Biochemist: The target is NAD-specific glutamate dehydrogenase from Caminibacter mediatlanticus: MKARYEYAKKGGNINLDSIDNSAGVNISDYEVNMKIILNKLVDEKKLTENYKNNILKELTNEVVKKVLTNSSLQSKHLSIKNPTKEEIINILNILDNTDFFKREYFYLPNNDSIDLIFKNNKIIRPAYAIIMLYNKIYKKRYLLKNNLATDEKYLFEYFPKTFVKMFRNEILNHPLKKEIIATQMVK

The starting design is a 63-residue minibinder: SAFTEEEWDLLAEYNNMAKSQGRKIDPEANLAWLEEHADESEEMRKIYEAHRKFAIRNGVIEE

Modelled complex:
């Protein structure tokens, strides 16, 4: 995970601010999204600061488990999938038309040289990881732009089960509701 | 997790009841109220015990 994160961060330097500004959906911190709800309740005097801190502490292990599960599923996806050269070219052509992706910043070849990122008819893992990362960003933006991130089941899937039991109504009114839904839809 | 699924349900049940009554969710006040009402039913006693465990674990009270 760290090496892949550093690769993505390094390779995305030019687009980092654009991605952050245009894709408020890069909220990956479960604690931040829980704090948005809990801080509002504290501000409204419906919950003490002490209880907020205690709840966050008690949910830490469940959050760690969700992060590890997400990382494991992503790693498994990259190991099992074997997209064709045509499928990769189609994704890259779509990404070329975005404002957050340029092949040269990730050392990705043009279509005529696509064989450079394949070995034994299998895409090399570092290239595949970058292409899939940006394909997810593209899909999230598409869902948000077209108002397709509306299924509330994804809100309840995102938050720890216990947090949902305690704060269901507050979750339904979350200010980043659509962004959270889009994130879950593209997982 | 330090709490079983049943213990979390008991914690959530009281918090949801307190919210429906317009009461602030406060661990010390929650425990005091539950202690006063723990003998009213087996269910209330179980809720009290879950909140007591939460309070001890989080330093709200000593054992």
């Amino acid at each position: 995970m760290k090496a892949r994160y550093e690769y993505a961060k390094k390779g995305g330097n030019i687009n980092l601010d654009s991605i952050d500004n245009s894709a408020g959906v890069n909220i990956s911190d479960y604690e931040v999204n829980m704090k948005i709800i809990l801080n509002k309740l504290v501000d409204e005097k419906k919950l003490t600061e002490n209880y907020k801190n205690n709840i966050l502490k008690e949910l830490t292990n469940e959050v760690v488990k969700k992060v590890l599960t997400n990382s494991s599923l992503q790693s498994k996806h990259l190991s099992i999938k074997n997209p064709t050269k045509e499928e990769i070219i189609n994704i890259l052509n779509i990404l070329d038309n975005t404002d957050f992706f340029k092949r040269e910043y990730f050392y990705l070849p043009n279509n005529d040289s696509i064989d450079l990122i394949f070995k034994n008819n299998k895409i090399i893992r570092p290239a595949y990881a970058i292409i899939m990362l940006y394909n997810k960003i593209y899909k999230k933006r598409y869902l948000l732009k077209n108002n397709l991130a509306t299924d509330e089941k994804y809100l309840f899937e995102y938050f720890p089960k216990t947090f949902v039991k305690m704060f269901r109504n507050e979750i339904l009114n979350h200010p980043l509701k659509k962004e959270i839904i889009a994130t879950q839809m593209v997982k | 997790s330090a709490f079983t699924e049943e213990e979390w349900d008991l914690l959530a049940e009281y918090n949801n009841m307190a919210k429906s009554q317009g009461r602030k969710i406060d661990p010390e006040a929650n425990l005091a109220w539950l202690e006063e009402h723990a003998d009213e039913s087996e269910e209330m006693r179980k809720i009290y015990e879950a909140h007591r465990k939460f309070a001890i674990r989080n330093g709200v009270i000593e054992e």

How does it sit?

Structural biologist: Its first helix lies against target K161 to E170, its 24–26 loop pairs with the backbone of target K46 and T48, and its third helix meets target Y51 to E58. Every structure and binding effect here is a computed prediction, not a measurement.

Biochemist: What happens with the binder mutant D9P/R57E/N58Q?

Structural biologist: It ranks far lower than the start, with no reliable pose. D9 formed a salt bridge with target K165, while R57 and N58 held target E58. Proline may disrupt the first helix, and the new glutamate could repel that target acid.

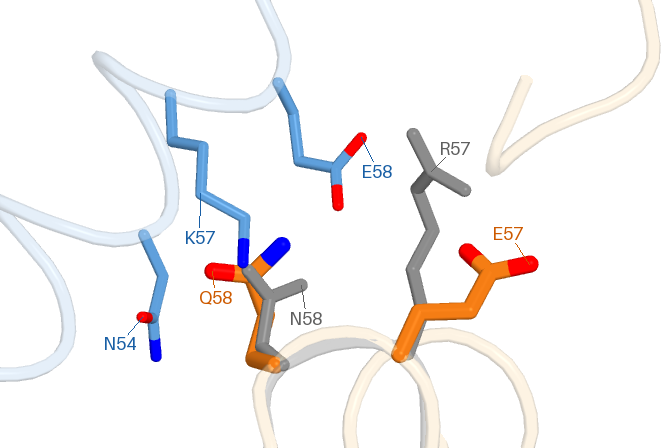
N58Q and R57E overlaid on the earlier pose near target N54, K57 and E58, with old side chains gray, new ones orange and target residues blue. Each close-up shows one of several predicted models, with close polar atoms joined by dashes; some don't hold up in repeat predictions, and the text doesn't count them.

Biochemist: And F3L/N16H/N58K?

Structural biologist: Far lower too, and its placement is uncertain. F3 and N58 touched target E58, and N16 hydrogen-bonded to the backbone of target K165. The three effects cannot be separated.

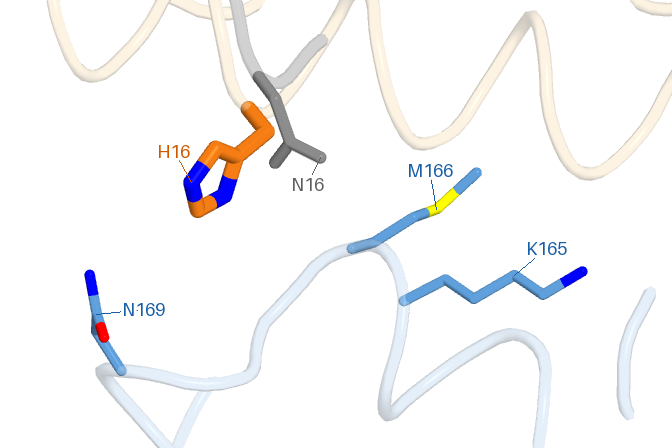
N16H overlaid on the earlier pose near target K165, M166 and N169.

Biochemist: What about E5K/N15Q?

Structural biologist: This mutant ranks far lower and finds no convincing pose. E5 paired with target K161 and K165, which a lysine would probably repel. Glutamine may also be too long to keep N15's hydrogen bond to target Y51.

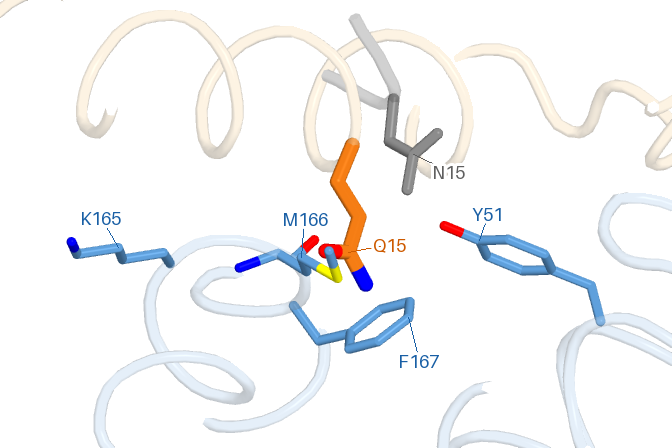
N15Q overlaid on the earlier pose near target Y51, K165, M166 and F167.

Biochemist: How does D9E/K19A/D26E fare?

Structural biologist: It falls far down the ranking, without a dependable pose. Alanine cannot reproduce K19's salt bridge to target E170. The acids keep their charge but lengthen, perhaps fitting poorly against target K165 and T48.

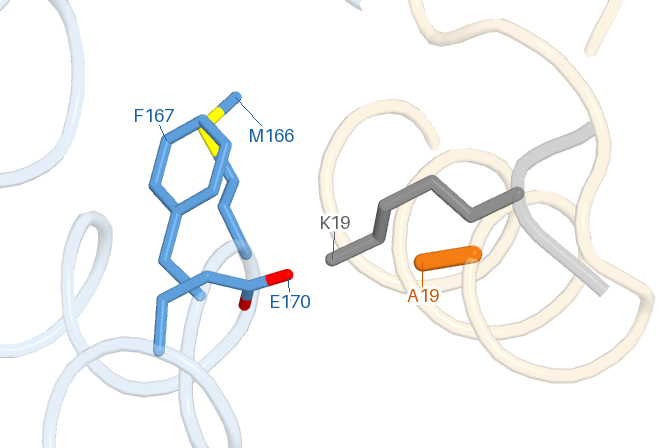
K19A beside target M166, F167 and E170.

Biochemist: And L11V/A12L/F54Y?

Structural biologist: Far lower, with the binder's position unresolved. L11 only grazed target M166, but A12 sat against target K165 and M166, and F54 against target Y51, N54, I55 and E58. Leucine's bulk or tyrosine's hydroxyl may be hard to accommodate.

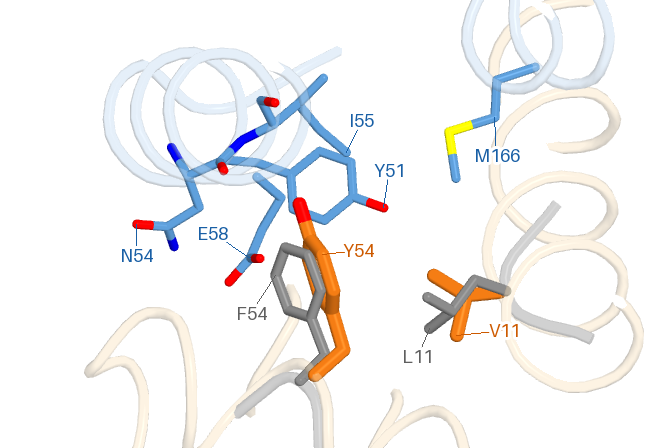
F54Y and L11V overlaid on the earlier pose near target Y51, N54, I55, E58 and M166.

Biochemist: What does F3L/K24P/I25L do?

Structural biologist: It ranks far higher and becomes the incumbent, the design that further replacements build on. L25 keeps the backbone hydrogen bonds to target K46 and T48 and the packing against target L47 and Y51. P24 touches only target K46, whereas lysine spanned target K45 to T48. L3 loses the contact with target E58, and W8 no longer reaches target L59.

Biochemist: Why would a smaller footprint help?

Structural biologist: The contacts don't explain it. Proline might stiffen the loop in its pairing shape, and it removes a positive charge beside two target lysines, but no replacement is isolated.

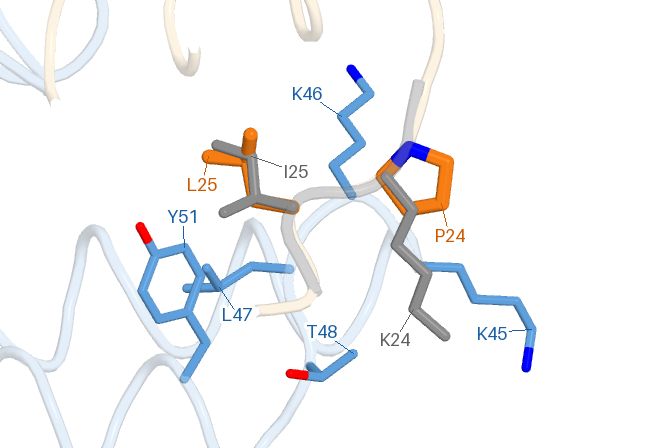
I25L and K24P beside target K45, K46, L47, T48 and Y51.

Biochemist: On that incumbent, what about A12P/P24N/L25V?

Structural biologist: The mutant ranks far lower and cannot be placed reliably. Proline may distort the first helix opposite target M166. In the loop, asparagine is more flexible beside target K46, and valine has less reach toward target L47 and Y51.

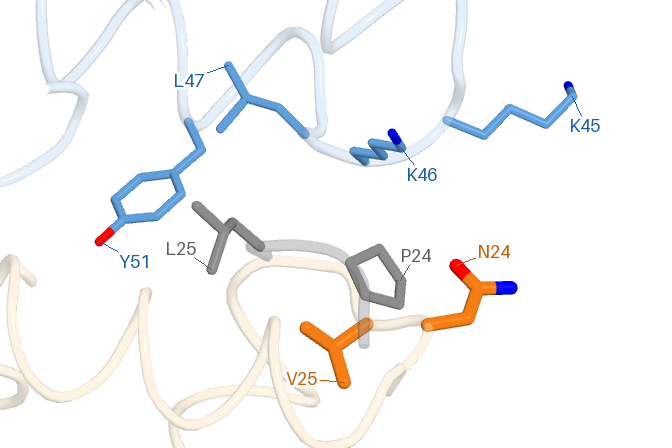
L25V and P24N overlaid on the earlier pose near target K45, K46, L47 and Y51.

Biochemist: And S20A/E43L?

Structural biologist: Its rank is essentially unchanged, so the incumbent stays. Neither helical position makes a lasting target contact before or after, although D26 gains a hydrogen bond to target T48.

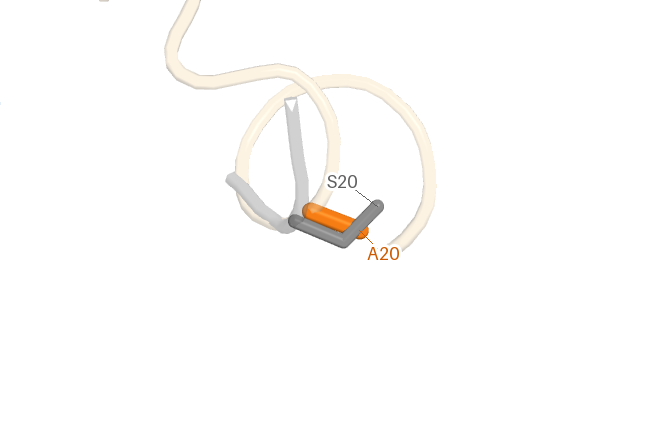
S20A, with no target residue close enough to draw.

Biochemist: How about N15I/R57L/N58R?

Structural biologist: That ranks far lower, with no trustworthy pose. Isoleucine cannot make N15's hydrogen bond to target Y51, nor leucine R57's salt bridge to target E58. Arginine may also be too long for N58's place against target N54 and E58.

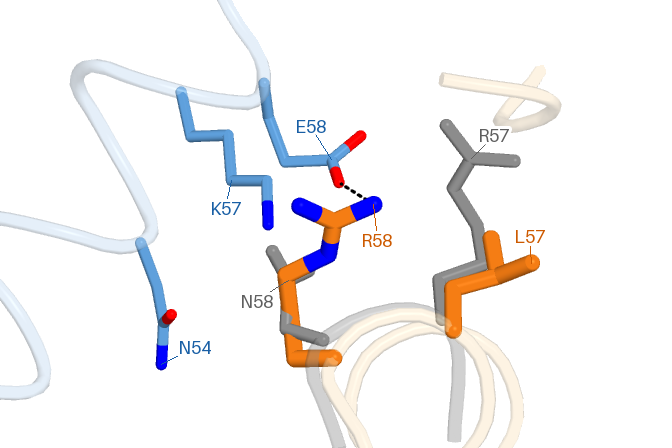
N58R and R57L beside target N54, K57 and E58.

Biochemist: What comes of F54L/R57H?

Structural biologist: A far lower rank and an undetermined pose. Leucine offers less surface than the ring that lay against target Y51, N54 and E58. Histidine, short and mostly neutral, is probably a poor partner for that glutamate.

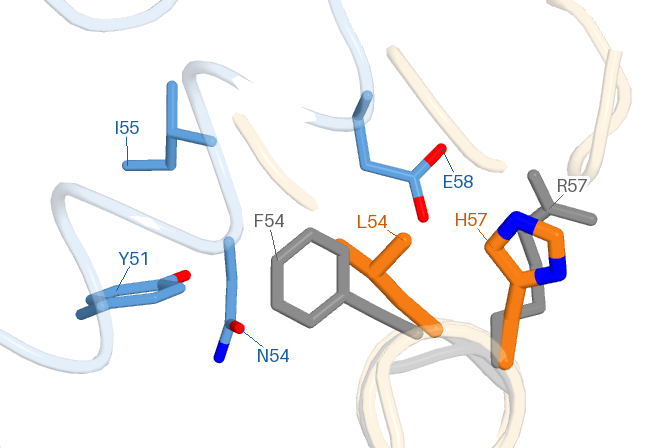
F54L and R57H overlaid on the earlier pose near target Y51, N54, I55 and E58.

Biochemist: And D9E/A12V/N58R?

Structural biologist: Far lower again, with no clear placement. All three replacements enlarge side chains already touching the target: D9 at target K165, A12 at target K165 and M166, and N58 at target N54 and E58. Crowding is plausible.

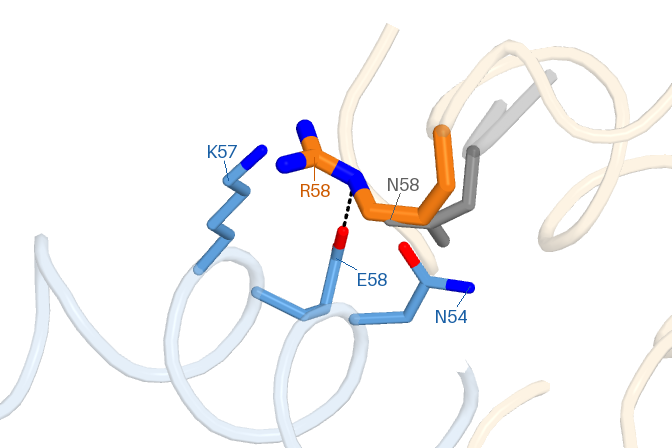
N58R beside target N54, K57 and E58.

Biochemist: Where does D9Q/A12S/D26N land?

Structural biologist: It ranks far below the incumbent and lacks a credible pose. Glutamine removes the charge that paired with target K165, serine puts a hydroxyl by the nonpolar target M166, and asparagine neutralizes the residue against target T48. Any of these could contribute.

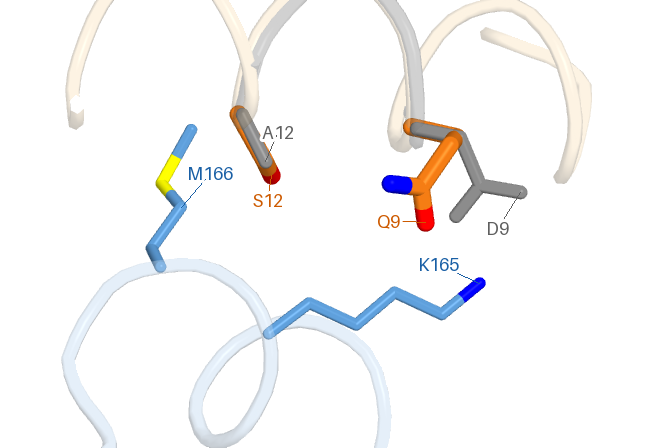
A12S and D9Q beside target K165 and M166.

Biochemist: What about A12I/R57K?

Structural biologist: It ranks far lower, though the contacts largely survive. I12 still rests against target K165 and M166, and binder K57 keeps the salt bridge to target E58 while also packing against it. D9 stops packing against target K165, perhaps displaced by isoleucine's bulk, but that hardly explains so large a drop.

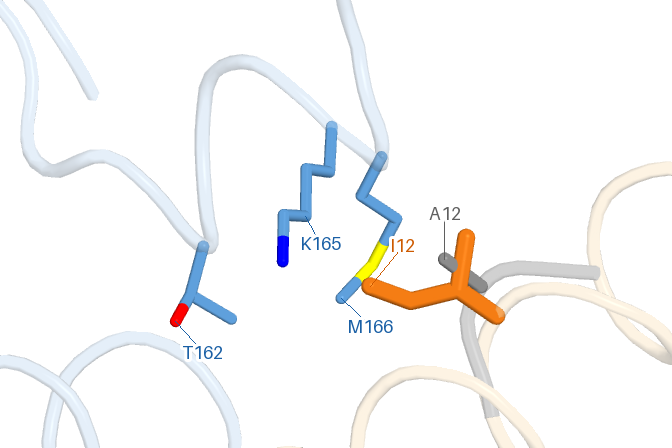
A12I beside target T162, K165 and M166.

Biochemist: And L25T/P27G?

Structural biologist: The rank is far lower and the pose unreliable. Both L25 and P27, which begins the second helix, lay against target Y51. Threonine and glycine offer less nonpolar surface, and glycine may loosen the neighboring loop.

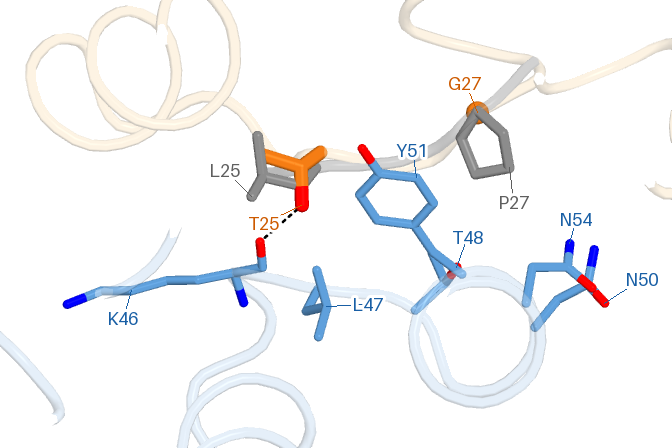
L25T and P27G beside target K46, L47, T48, N50, Y51 and N54.

Biochemist: How does E5N/L25F/D26R do?

Structural biologist: It ranks far lower, with a rearranged interface. N5 loses the salt bridges to target K161 and K165. F25 reaches target M166 but gives up the backbone bond to target T48, which R26 still touches. N15 switches from target Y51 to M166, and binder E28 hydrogen-bonds to that tyrosine instead. The new contacts apparently don't compensate.

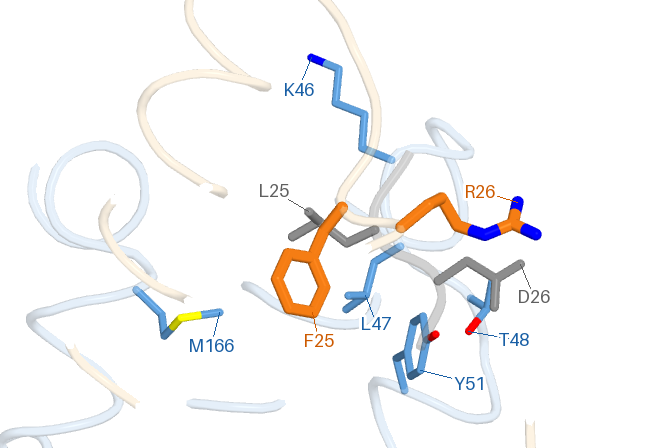
L25F and D26R beside target K46, L47, T48, Y51 and M166.

Biochemist: And K19M/P24L/R57I?

Structural biologist: Far lower, with no settled pose. Nonpolar side chains cannot sustain the salt bridges to target E170 and E58, and leucine lacks proline's rigidity beside target K46.

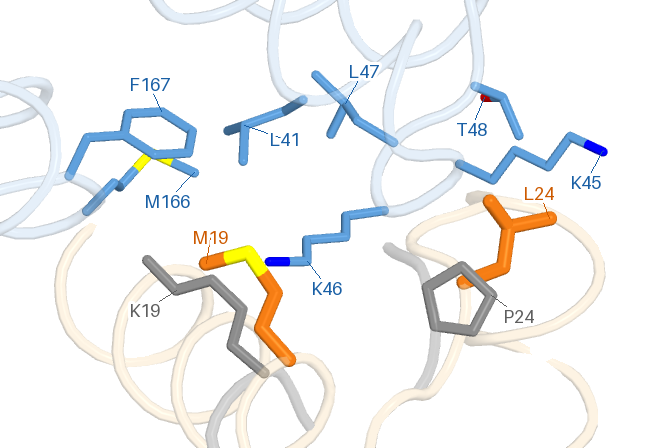
P24L and K19M beside target L41, K45, K46, L47, T48, M166 and F167.

Biochemist: What happens with W8F/N16K?

Structural biologist: This one ranks higher and takes over as the incumbent. In the first helix, F8 keeps tryptophan's contacts with target E58 and T162 but leaves target M166, which L11 now meets. K16 has no lasting contact, so the backbone bond to target K165 goes. L3 now reaches target E58, and D26 hydrogen-bonds to target T48. Meanwhile A12 no longer packs against target K165, nor N15 against target Y51, and K19 loses its bond to the backbone of target M166. The smaller ring may let its neighbors settle better, but neither replacement can be credited alone.

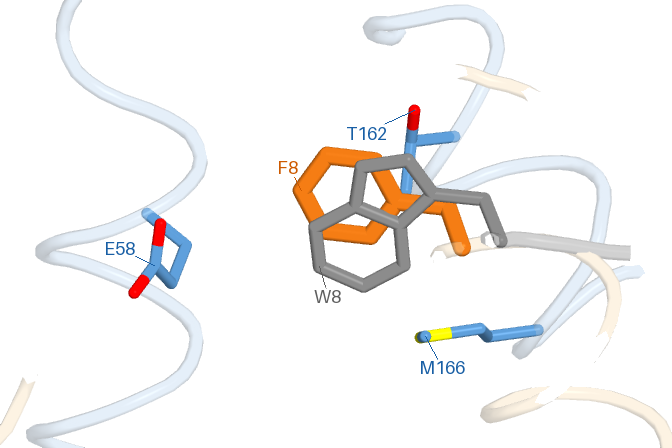
W8F beside target E58, T162 and M166.

Biochemist: From there, what about L11I/R57L?

Structural biologist: It ranks far lower, and no firm pose emerges. Leucine cannot form R57's salt bridge to target E58, and isoleucine's branching may disturb L11's fit against target M166.

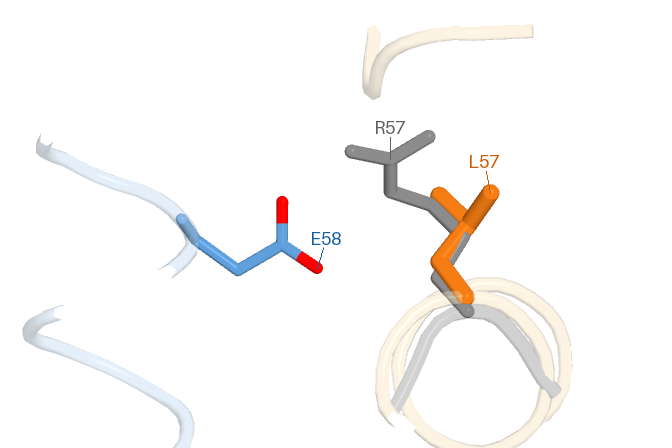
R57L overlaid on the earlier pose near target E58.

Biochemist: Which design is best overall?

Structural biologist: The one carrying F3L/W8F/N16K/K24P/I25L, which ranks far higher than the start and has a confidently predicted interface: SALTEEEFDLLAEYNKMAKSQGRPLDPEANLAWLEEHADESEEMRKIYEAHRKFAIRNGVIEE

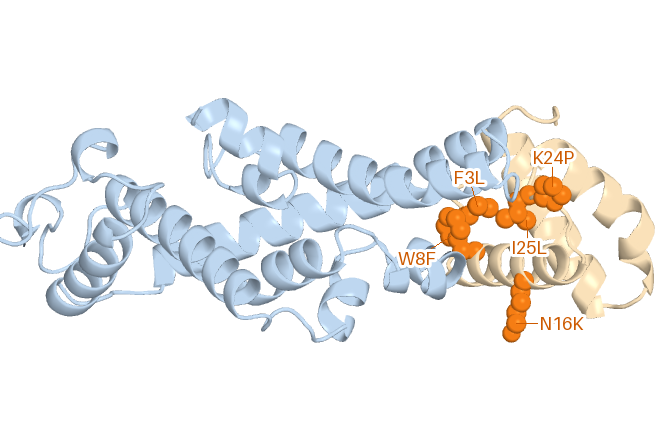
The final complex, with the target pale blue, the binder pale orange and side chains that differ from the start as orange spheres.

Biochemist: So what does this target want from a binder?

Structural biologist: The predictions favor a loop that pairs with the backbone of target K46 and T48, with P24 and L25, followed by D26 at target T48 and P27 against target Y51. They favor phenylalanines at binder positions 8 and 54 and leucines at 3 and 11 for packing, and a small alanine at 12. Charges should be complementary: E5 and D9 for target K161 and K165, K19 for target E170, and R57 for target E58. Short amides at binder positions 15 and 58 supply hydrogen bonds to target Y51 and E58.

They argue against removing or reversing those charges, putting proline within the first helix, enlarging binder positions 12 and 58, or cutting back the packing on target Y51. Every mutant changes several residues at once, so each single-position preference remains an inference.